# Designing a minibinder against an Asgard transcription factor E

An arginine stands out at this site on transcription factor E from the Asgard group. It projects from a helix beside a hydrophobic patch, offering both a charged tip for salt bridges and a long stem for packing.

Target sequence: MYSKMILVDSYTKQPYLYIGGNEFLMSTQDADYNLLESVVREIGGDDAVKVAGLLDPKEETTDEAIAAGAEMKLNAVRKVLYRLYDARLAEFRRIRDKSTGWFIYFWRLKPHRVEELVINRKKTVYVKLKARLDYEQKFHFFKCEQNYCPRYTFDEAMENNFKCPECNGELRAFDNSEIVKKLSKKVKELRKSLEKSGADVDEIDNGIEEETGKIMAPDPATAAADSTGNSTQGSK

Starting minibinder, 84 residues: QEISFLEEEFFDLFLDVLEDFDDDDDFYVGEFAEDFVDIFSDMGNSDDEILELLDILINKEGRSDKQIKILEKIKEYVRRRIRR

Computed backbone of the complex, before any changes:
């Protein structure tokens, strides 16, 4: 018996995800499908994608049955299965046949690793965005008229007599309210997504203050201005 | 050279964030480019390797014009880092 985790509708040619008797249109889960296929392809190429497509998280399958379904040599299937096992994407149990003394291996998919990777990616992006939002809310910014020149904090601008270090133009107050609005929206969306995935967002938030301290002006020449207890943004 | 699944997943989420910003925010894409470089550097990539990864990302099938513009801006930021 073989179950498919990812299926293709024979009429529409649209992929869909099948888990525990439920089906989901791939247009709403394309990121998860792409991630699983990409991980499996990186591990063992197209052959690994074929083998993983015949595995199921709930129904065990023998290596012999997979070889038949994939139209692959048994030894090639076994090599792929052990690569998936080493990557923690598959696991097995084995039974010793007392009459022959041979082991029969039963394989299943471990999709939890894929979920962990998605959560870790969202966490990384959330931490970076929240730190950027906090930085935008903490400081006042100044910028010259040149689009390509960076922004400067008040302390940085004051150190340069409100002249841009890059072009020597006048630094004027920069309104970041639209940046704050856009960041706030994305931070809120990602926070909700992380909470739904079971992440401990309060623990994540506790680490963000350190990340905010790493935010630097694009010009390394201002690295010596770093100081604690001042609203100055330092860079290293 | 093939981009790893971790790099690609971060890239997709990062691009989704940046697509909300207007084209007039060139300086702000530059500030986010530090986060991009930071993460890929932590994965062991040099600045030259990051440029190669950006070329792979730009040439991937299905990129929008806006996504390409964002990636080109990040690429220019990395080039300026190398020249310093």
């Amino acid at each position: 018996m073989y179950s498919k985790m990812i299926l293709v509708d024979s009429y529409t040619k649209q992929p869909y995800l099948y888990i525990g008797g439920n089906e989901f249109l791939m247009s709403t889960q394309d990121a998860d499908y792409n991630l699983l296929e990409s991980v499996v392809r990186e591990i063992g190429g197209d052959d690994a994608v074929k083998v993983a497509g015949l595995l199921d998280p709930k129904e065990e399958t023998t290596d012999e049955a997979i070889a038949a379904g994939a139209e692959m040599k048994l030894n090639a299937v076994r090599k792929v299965l052990y690569r998936l096992y080493d990557a923690r994407l598959a696991e097995f149990r084995r039974i010793r046949d007392k009459s022959t003394g041979w082991f029969i291996y039963f394989w299943r998919l471990k999709p939890h690793r894929v979920e962990e990777l998605v959560i870790n990616r969202k966490k990384t992006v959330y931490v970076k965005l929240k730190a950027r939002l906090d930085y935008e809310q903490k400081f006042h910014f100044f910028k010259c008229e040149q689009n390509y020149c960076p922004r400067y904090t008040f302390d940085e601008a004051m150190e340069n007599n409100f002249k841009c270090p890059e072009c020597n133009g006048e630094l004027r107050a920069f309104d970041n309210s639209e940046i704050v609005k856009k960041l706030s929206k994305k931070v809120k969306e990602l926070r909700k997504s992380l909470e739904k995935s079971g992440a401990d967002v309060d623990e994540i938030d506790n680490g963000i203050e350190e990340e905010t301290g790493k935010i630097m002006a694009p010009d390394p020449a201002t690295a010596a201005a770093d100081s604690t207890g001042n609203s100055t943004q330092g860079s290293k | 050279q093939e981009i790893s699944f971790l790099e690609e997943e971060f890239f997709d989420l990062f691009l989704d964030v940046l697509e909300d910003f207007d084209d007039d925010d060139d300086f702000y894409v530059g500030e986010f480019a530090e986060d991009f470089v930071d993460i890929f550097s932590d994965m062991g990539n040099s600045d030259d390797e990051i440029l190669e990864l950006l070329d792979i990302l730009i040439n991937k099938e299905g990129r929008s014009d806006k996504q390409i513009k964002i990636l080109e801006k990040i690429k220019e930021y990395v080039r300026r880092r190398i020249r310093r």

All structures and binding effects here are computed, and none has been tested experimentally.

In the starting model, binder helix 1 runs past target R121, V125 and L129 toward K182 and K186. Binder helix 2 meets that arginine, R132, along with target I179 and L183. Every substitution is in the binder, and each mutant is built from and compared with the best design so far.

## Helix 2 and the central target helix

Here's what Y to F at position 28, F to L at position 32 and A to S at position 33 do to this binder: they raise predicted affinity greatly. Binder Y28 rests only against target I179, whereas F28 also reaches R132, E136 and L183. The smaller binder L32 keeps target R132 but gives up L183, and position 33 makes no lasting contact either way.

Losing the hydroxyl and shrinking a neighbor may let ring 28 settle into the hydrophobic patch, although this mutant cannot separate the contributions. All three substitutions carry forward.

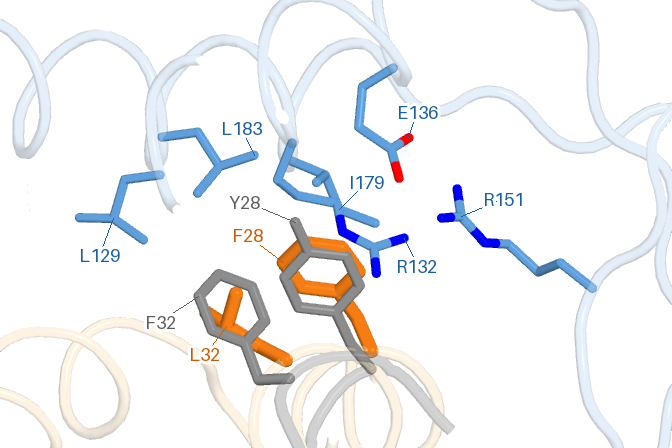
Y to F at position 28 and F to L at position 32 near target R132, E136, I179 and L183, with old side chains gray, new ones orange and target residues blue. Dashes in these pictures mark polar contacts in a single prediction; some don't hold up in repeat predictions, and the text doesn't count them.

The next mutant has F to Y at position 10 and G to N at position 30; predicted binding is preserved. Either ring at position 10 lies against target R121, T124 and V125, while binder N30 only grazes target Y148. Small gains and losses appear elsewhere, and neither substitution is kept from this mutant.

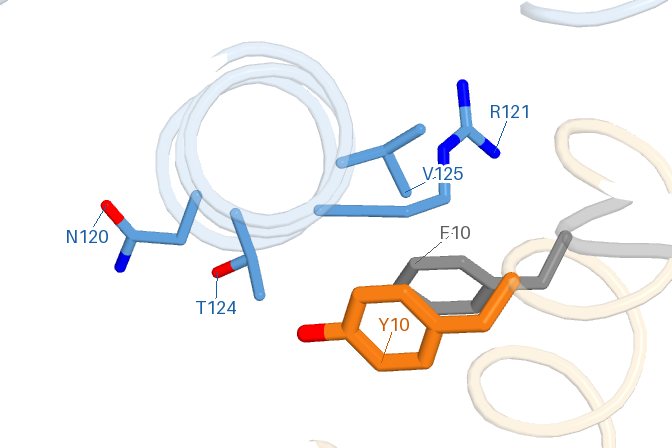
F to Y at position 10 beside target N120, R121, T124 and V125.

Here's the takeaway for Q to M at position 1 and D to P at position 26: modeled binding deteriorates. Position 1 stays clear of the target, and position 26 only brushes target N147 before and after. The binder shifts, however, and its D16 loses a backbone hydrogen bond with target K186, while its D24 replaces D25 as the partner of target K182. Proline may constrain the start of helix 2 awkwardly, but the local contacts don't settle the cause. Both substitutions are dropped.

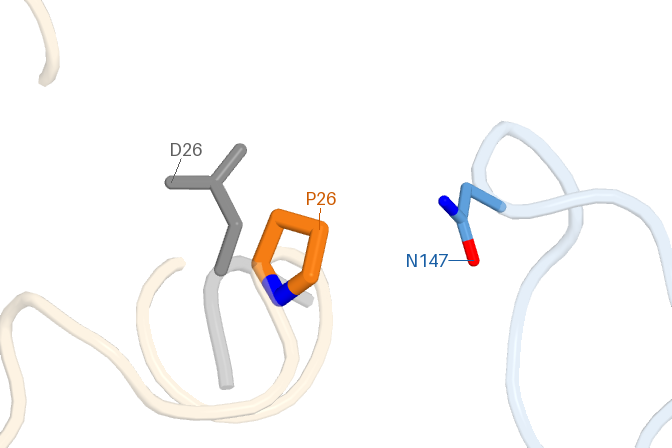
D to P at position 26 near target N147.

## Helix 1 and its adjoining loop

Under E to I at position 9 and F to Y at position 10, the interface is predicted to become stronger. Binder E9 leans on target R121 without forming a salt bridge, and I9 keeps that contact while adding target V118. Binder Y10 retains the old ring's packing and gains a hydrogen bond to target R121.

Since tyrosine made little difference in its earlier pairing, the extra hydrophobic contact from isoleucine is a plausible explanation, though the two may cooperate. Both carry forward.

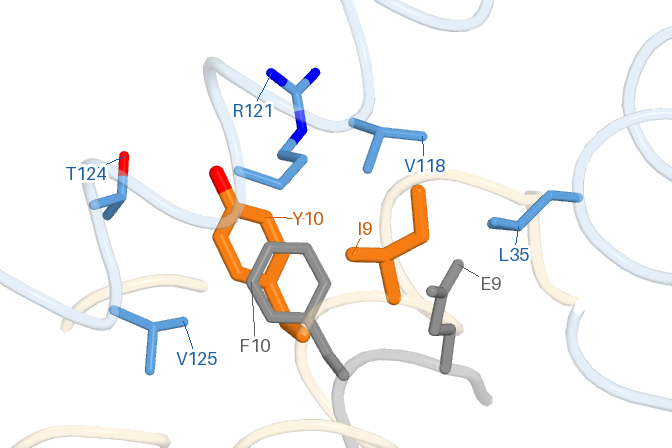
E to I at position 9 and F to Y at position 10 among target L35, V118, R121, T124 and V125.

With F to A at position 5 and F to Y at position 21, computed binding comes out stronger than for the best design so far. Binder F5 lies against target V39 and L117, while A5 gives up that packing and has a backbone hydrogen bond to target E42. In the loop, binder Y21 stays against target K182 but leaves I179.

Lost packing doesn't readily explain a gain. The binder also moves, so removing a bulky ring might let the helix seat better. Both substitutions are kept.

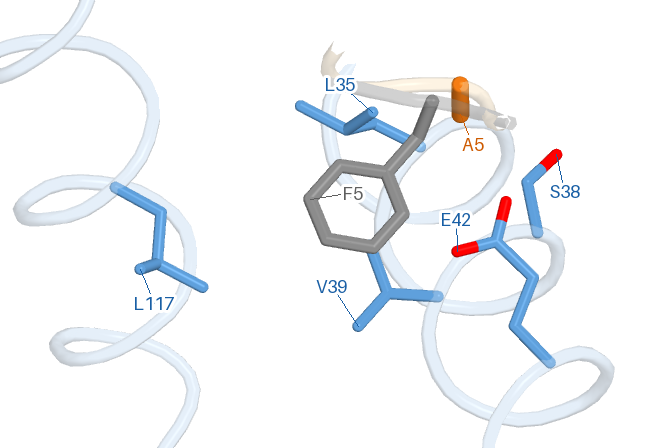
F to A at position 5 near target L35, V39, E42 and L117.

## Helix 2 and positions away from the interface

Here's what M to Q at position 43 and R to Q at position 84 do: they leave predicted affinity about unchanged. Position 43 in helix 2 has no persistent target contact in either form, and the binder's last residue loses only a glancing touch with target T222. The best design so far stands.

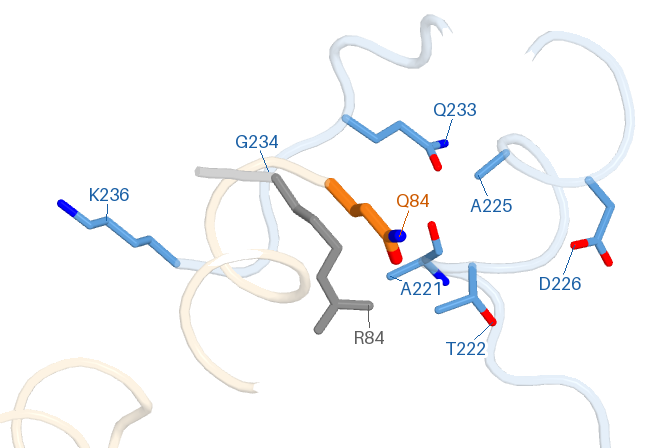
R to Q at position 84 near target T222, A225 and D226.

Another mutant combines D to A at position 26 with G to N at position 30; modeled binding is maintained. Binder A26 comes just within reach of target N147, and position 30 stays out of contact. The binder shifts and its D20 loses the salt bridge to target K186, apparently at little net cost. Neither substitution is retained.

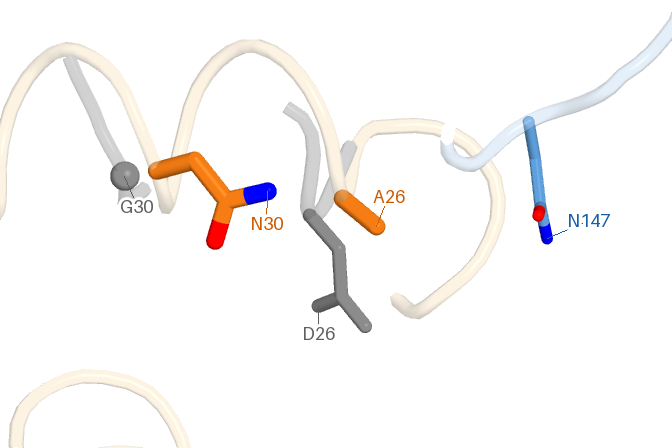
D to A at position 26 and G to N at position 30, with target N147.

The takeaway for F to Q at position 28 and Y to Q at position 77 is that predicted binding deteriorates sharply. Binder F28 spans target R132, E136 and I179, but Q28 holds only I179. A flexible, polar amide is probably a poor replacement for a broad nonpolar ring here. Position 77 in helix 4 has no regular target contact, although changing it could affect the binder's own fold. The mutant is discarded.

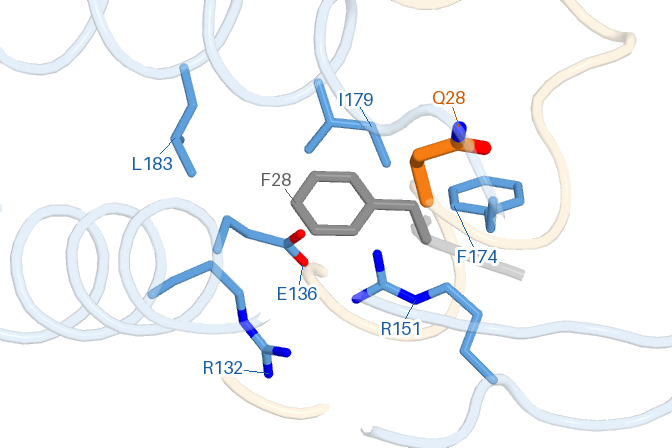
F to Q at position 28 among target R132, E136, I179 and L183.

Under Y to F at position 10 and F to Y at position 28, both returns to the starting residue, the interface is expected to become weaker. Position 10 keeps the same target neighbors. Ring 28 keeps target E136 and I179 but trades R132 for R151 as the binder shifts.

Because the two rings performed similarly at position 10 earlier, I suspect that the hydroxyl at position 28 pushes its ring off R132. The binder keeps Y10 and F28.

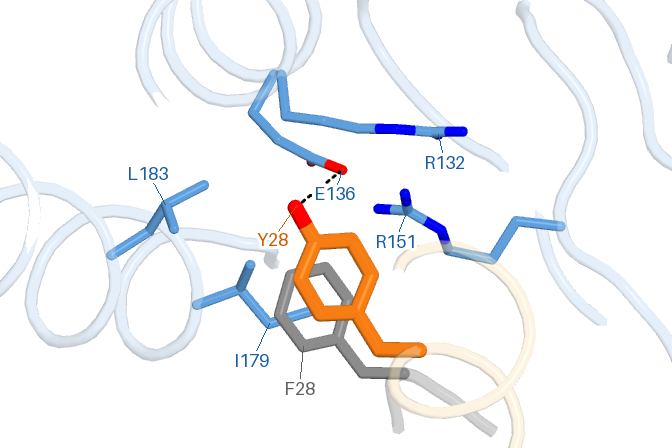
F to Y at position 28 beside target R132, E136, R151 and I179.

With D to A at position 26 and N to H at position 45, predicted binding comes out about equal to the best design so far. Neither the helix 2 position nor the loop position engages the target steadily, before or after, which fits the flat result despite some movement of the binder. Neither substitution carries forward.

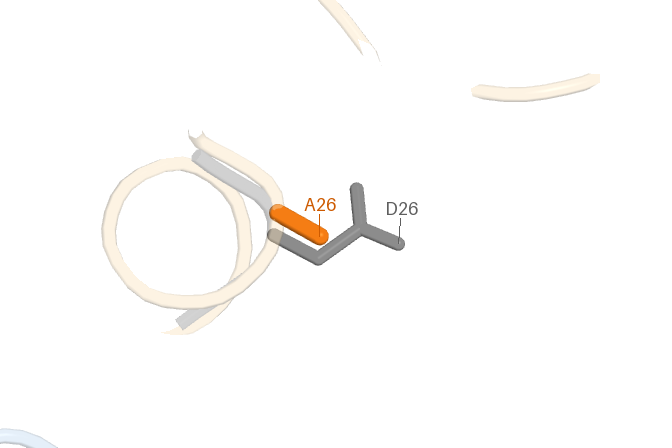
D to A at position 26, with no target residue close enough to draw.

## Along helix 1

Here's what S to K at position 4 and D to Q at position 20 do to the binder: they keep computed affinity roughly unchanged. Binder K4 makes fuller contact with target E42 than serine does. Binder Q20 gives up the salt bridge to target K186, but lies against both K182 and K186 and adds a hydrogen bond to the K182 backbone. These exchanges may balance out, and the mutant is set aside.

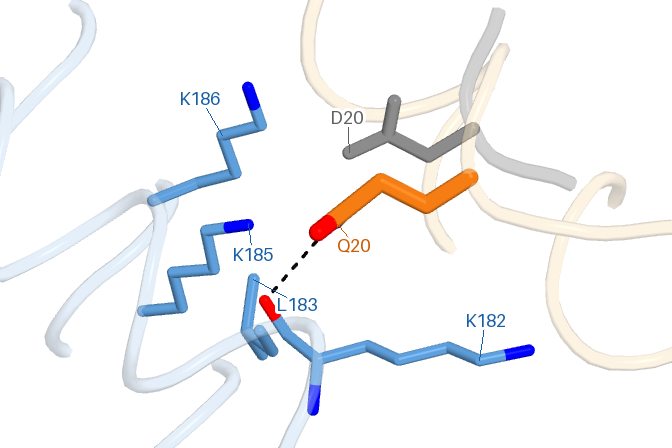
D to Q at position 20 beside target K182, L183, K185 and K186.

The next mutant carries V to Q at position 17 and Y to S at position 77; predicted binding is greatly diminished. Binder V17 nestles against target L129 and K186. The mutant cannot be placed reliably on the target, so there are no new contacts to interpret.

Forcing a longer, polar side chain into a snug nonpolar spot is a reasonable explanation. However, both large losses so far also replace binder Y77, so a structural role for that residue remains possible even without target contact. Both substitutions are rejected.

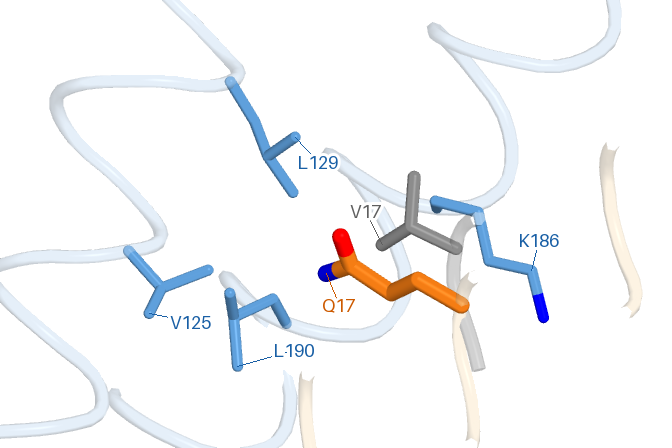
V to Q at position 17, laid onto the earlier design's pose, near target V125, L129, K186 and L190.

Here's the takeaway for E to G at position 19, N to H at position 45 and E to N at position 72: modeled binding holds steady. These positions sit in helix 1, a loop and helix 4, respectively, and neither the old nor the new residues maintain contact with the target. None is adopted.

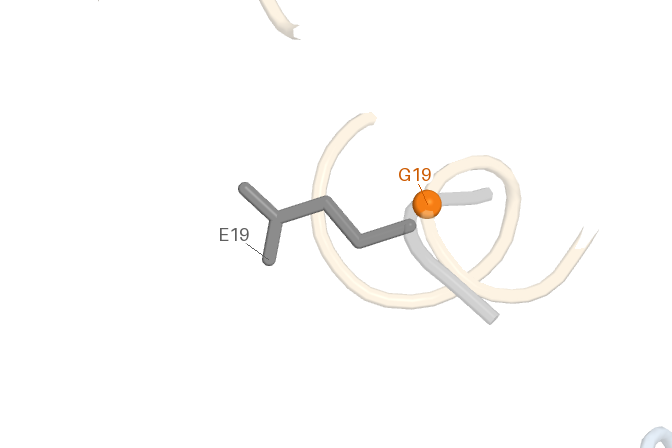
E to G at position 19, with no target residue near enough to show.

Under L to H at position 6 and D to E at position 25, the predicted interface becomes neither stronger nor weaker. Binder L6 touches target L117 and R121, and H6 keeps only R121. In the loop, binder E25 preserves the aspartate's charge and its salt bridge to target K182. Losing the target L117 contact seems tolerable here, and the best design so far is unchanged.

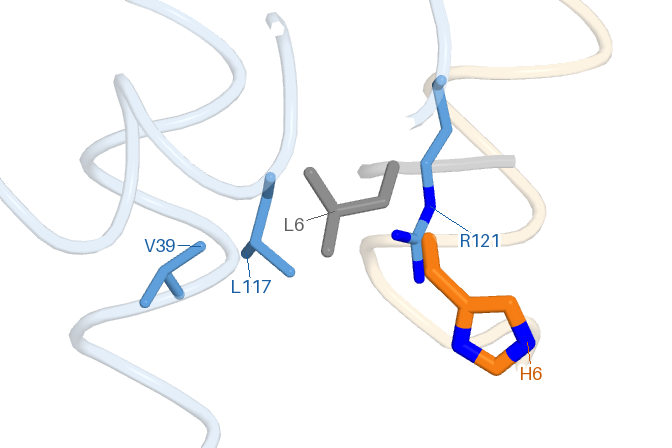
L to H at position 6 near target V39, L117 and R121.

## The charged and hydrophobic contacts of helix 2

With D to E at position 20, E to N at position 31 and R to Q at position 84, computed binding comes out weaker than for the best design so far. Binder E31 forms salt bridges with target R132 and R151, plus a backbone hydrogen bond with R132, whereas neutral N31 merely rests against R132. The binder shifts, and its F27 loses target F174 and I179.

Binder E20 keeps the salt bridge to target K186, and Q84, which loses a faint contact with target T222, was tolerated earlier. That points to the lost charge at position 31 without isolating it. All three substitutions are dropped.

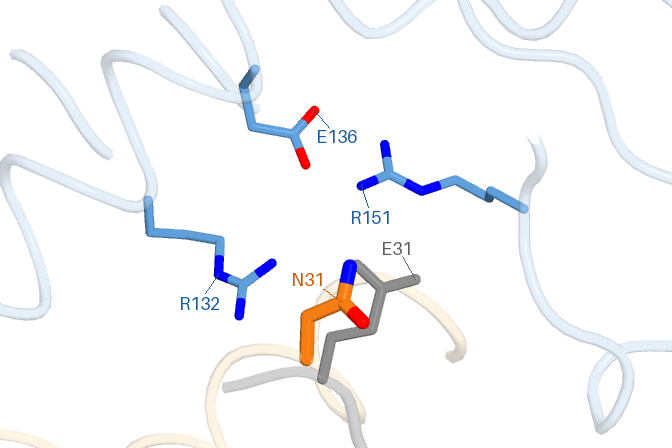
E to N at position 31 among target R132, E136 and R151.

Here's what F to Y at position 14 and F to W at position 27 do: they leave expected affinity about where it is. In helix 1, binder Y14 adds target L129 to the existing V125 contact. Binder W27 meets the same target residues as phenylalanine, namely K143, R151, F174 and I179, while neighboring binder F28 slips off target R132. The larger rings appear to fit without a net benefit, and neither is kept.

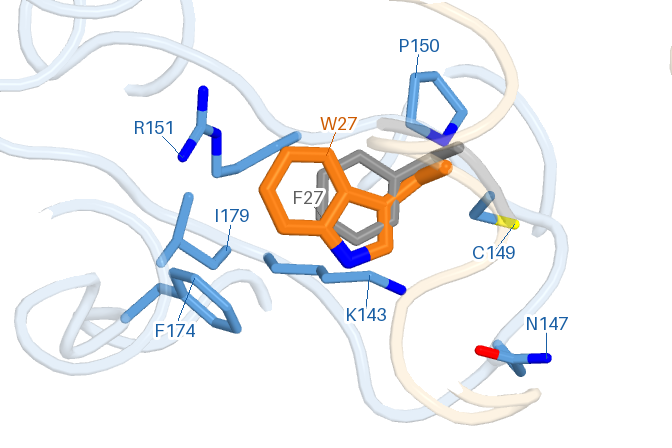
F to W at position 27 against target K143, R151, F174 and I179.

In the mutant with I to M at position 39 and E to L at position 76, predicted binding is preserved. Binder M39 keeps target T124 and K128 and extends to V125, while position 76 in helix 4 stays off the interface. Target K128 gains a salt bridge with binder D42 but loses its packing with binder D35. These changes may offset one another, and the substitutions are not carried forward.

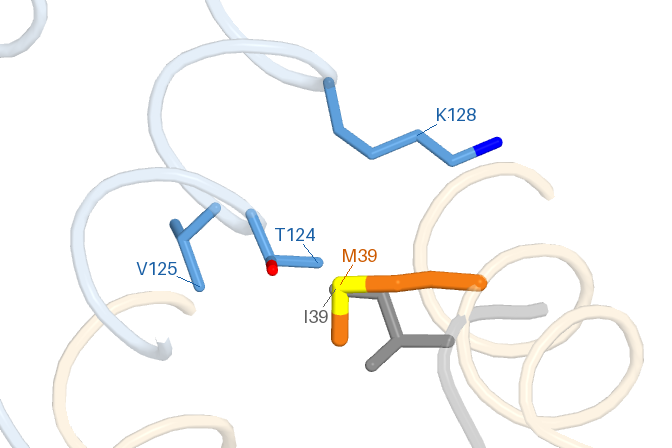
I to M at position 39 beside target T124, V125 and K128.

## The whole interface

The best design overall is the one reached with F to A at position 5 and F to Y at position 21, which also inherits binder I9, Y10, F28, L32 and S33. It is predicted to bind far better than the starting design, and its interface is modeled with confidence.

Final sequence: QEISALEEIYFDLFLDVLEDYDDDDDFFVGELSEDFVDIFSDMGNSDDEILELLDILINKEGRSDKQIKILEKIKEYVRRRIRR

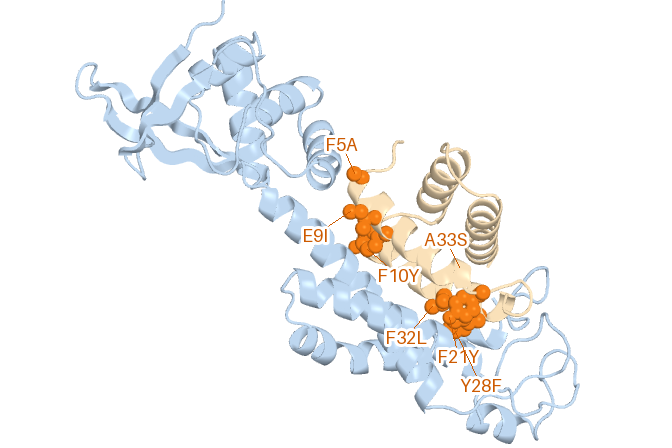
The whole final complex, with the target pale blue, the binder pale orange and side chains that differ from the start as orange spheres.

On binder helix 2, the predictions favor phenylalanine at position 28, lying across target R132, E136 and I179, with leucine nearby at position 32. Position 27 accommodates either phenylalanine or tryptophan against target F174 and I179. Acidic side chains complete this region, with binder E31 pairing with target R132 and R151, and binder D35 with R132.

On helix 1, the favored face is mostly hydrophobic: isoleucine at position 9 beside target R121, an aromatic ring at position 10, leucine at position 13 over target V125, and compact valine at position 17 against target L129. Small alanine at position 5 is favored together with tyrosine at position 21. Binder D16, D20 and D25 complement target K182 and K186, although the salt bridge from position 20 appears dispensable.

The predictions argue against glutamine at position 17 or 28, tyrosine at position 28, loss of the charge at position 31 and proline at position 26, and they suggest caution in replacing binder Y77. Each of these warnings is inferred from mutants with more than one substitution. Mutants that change only positions off the interface bring no predicted gain.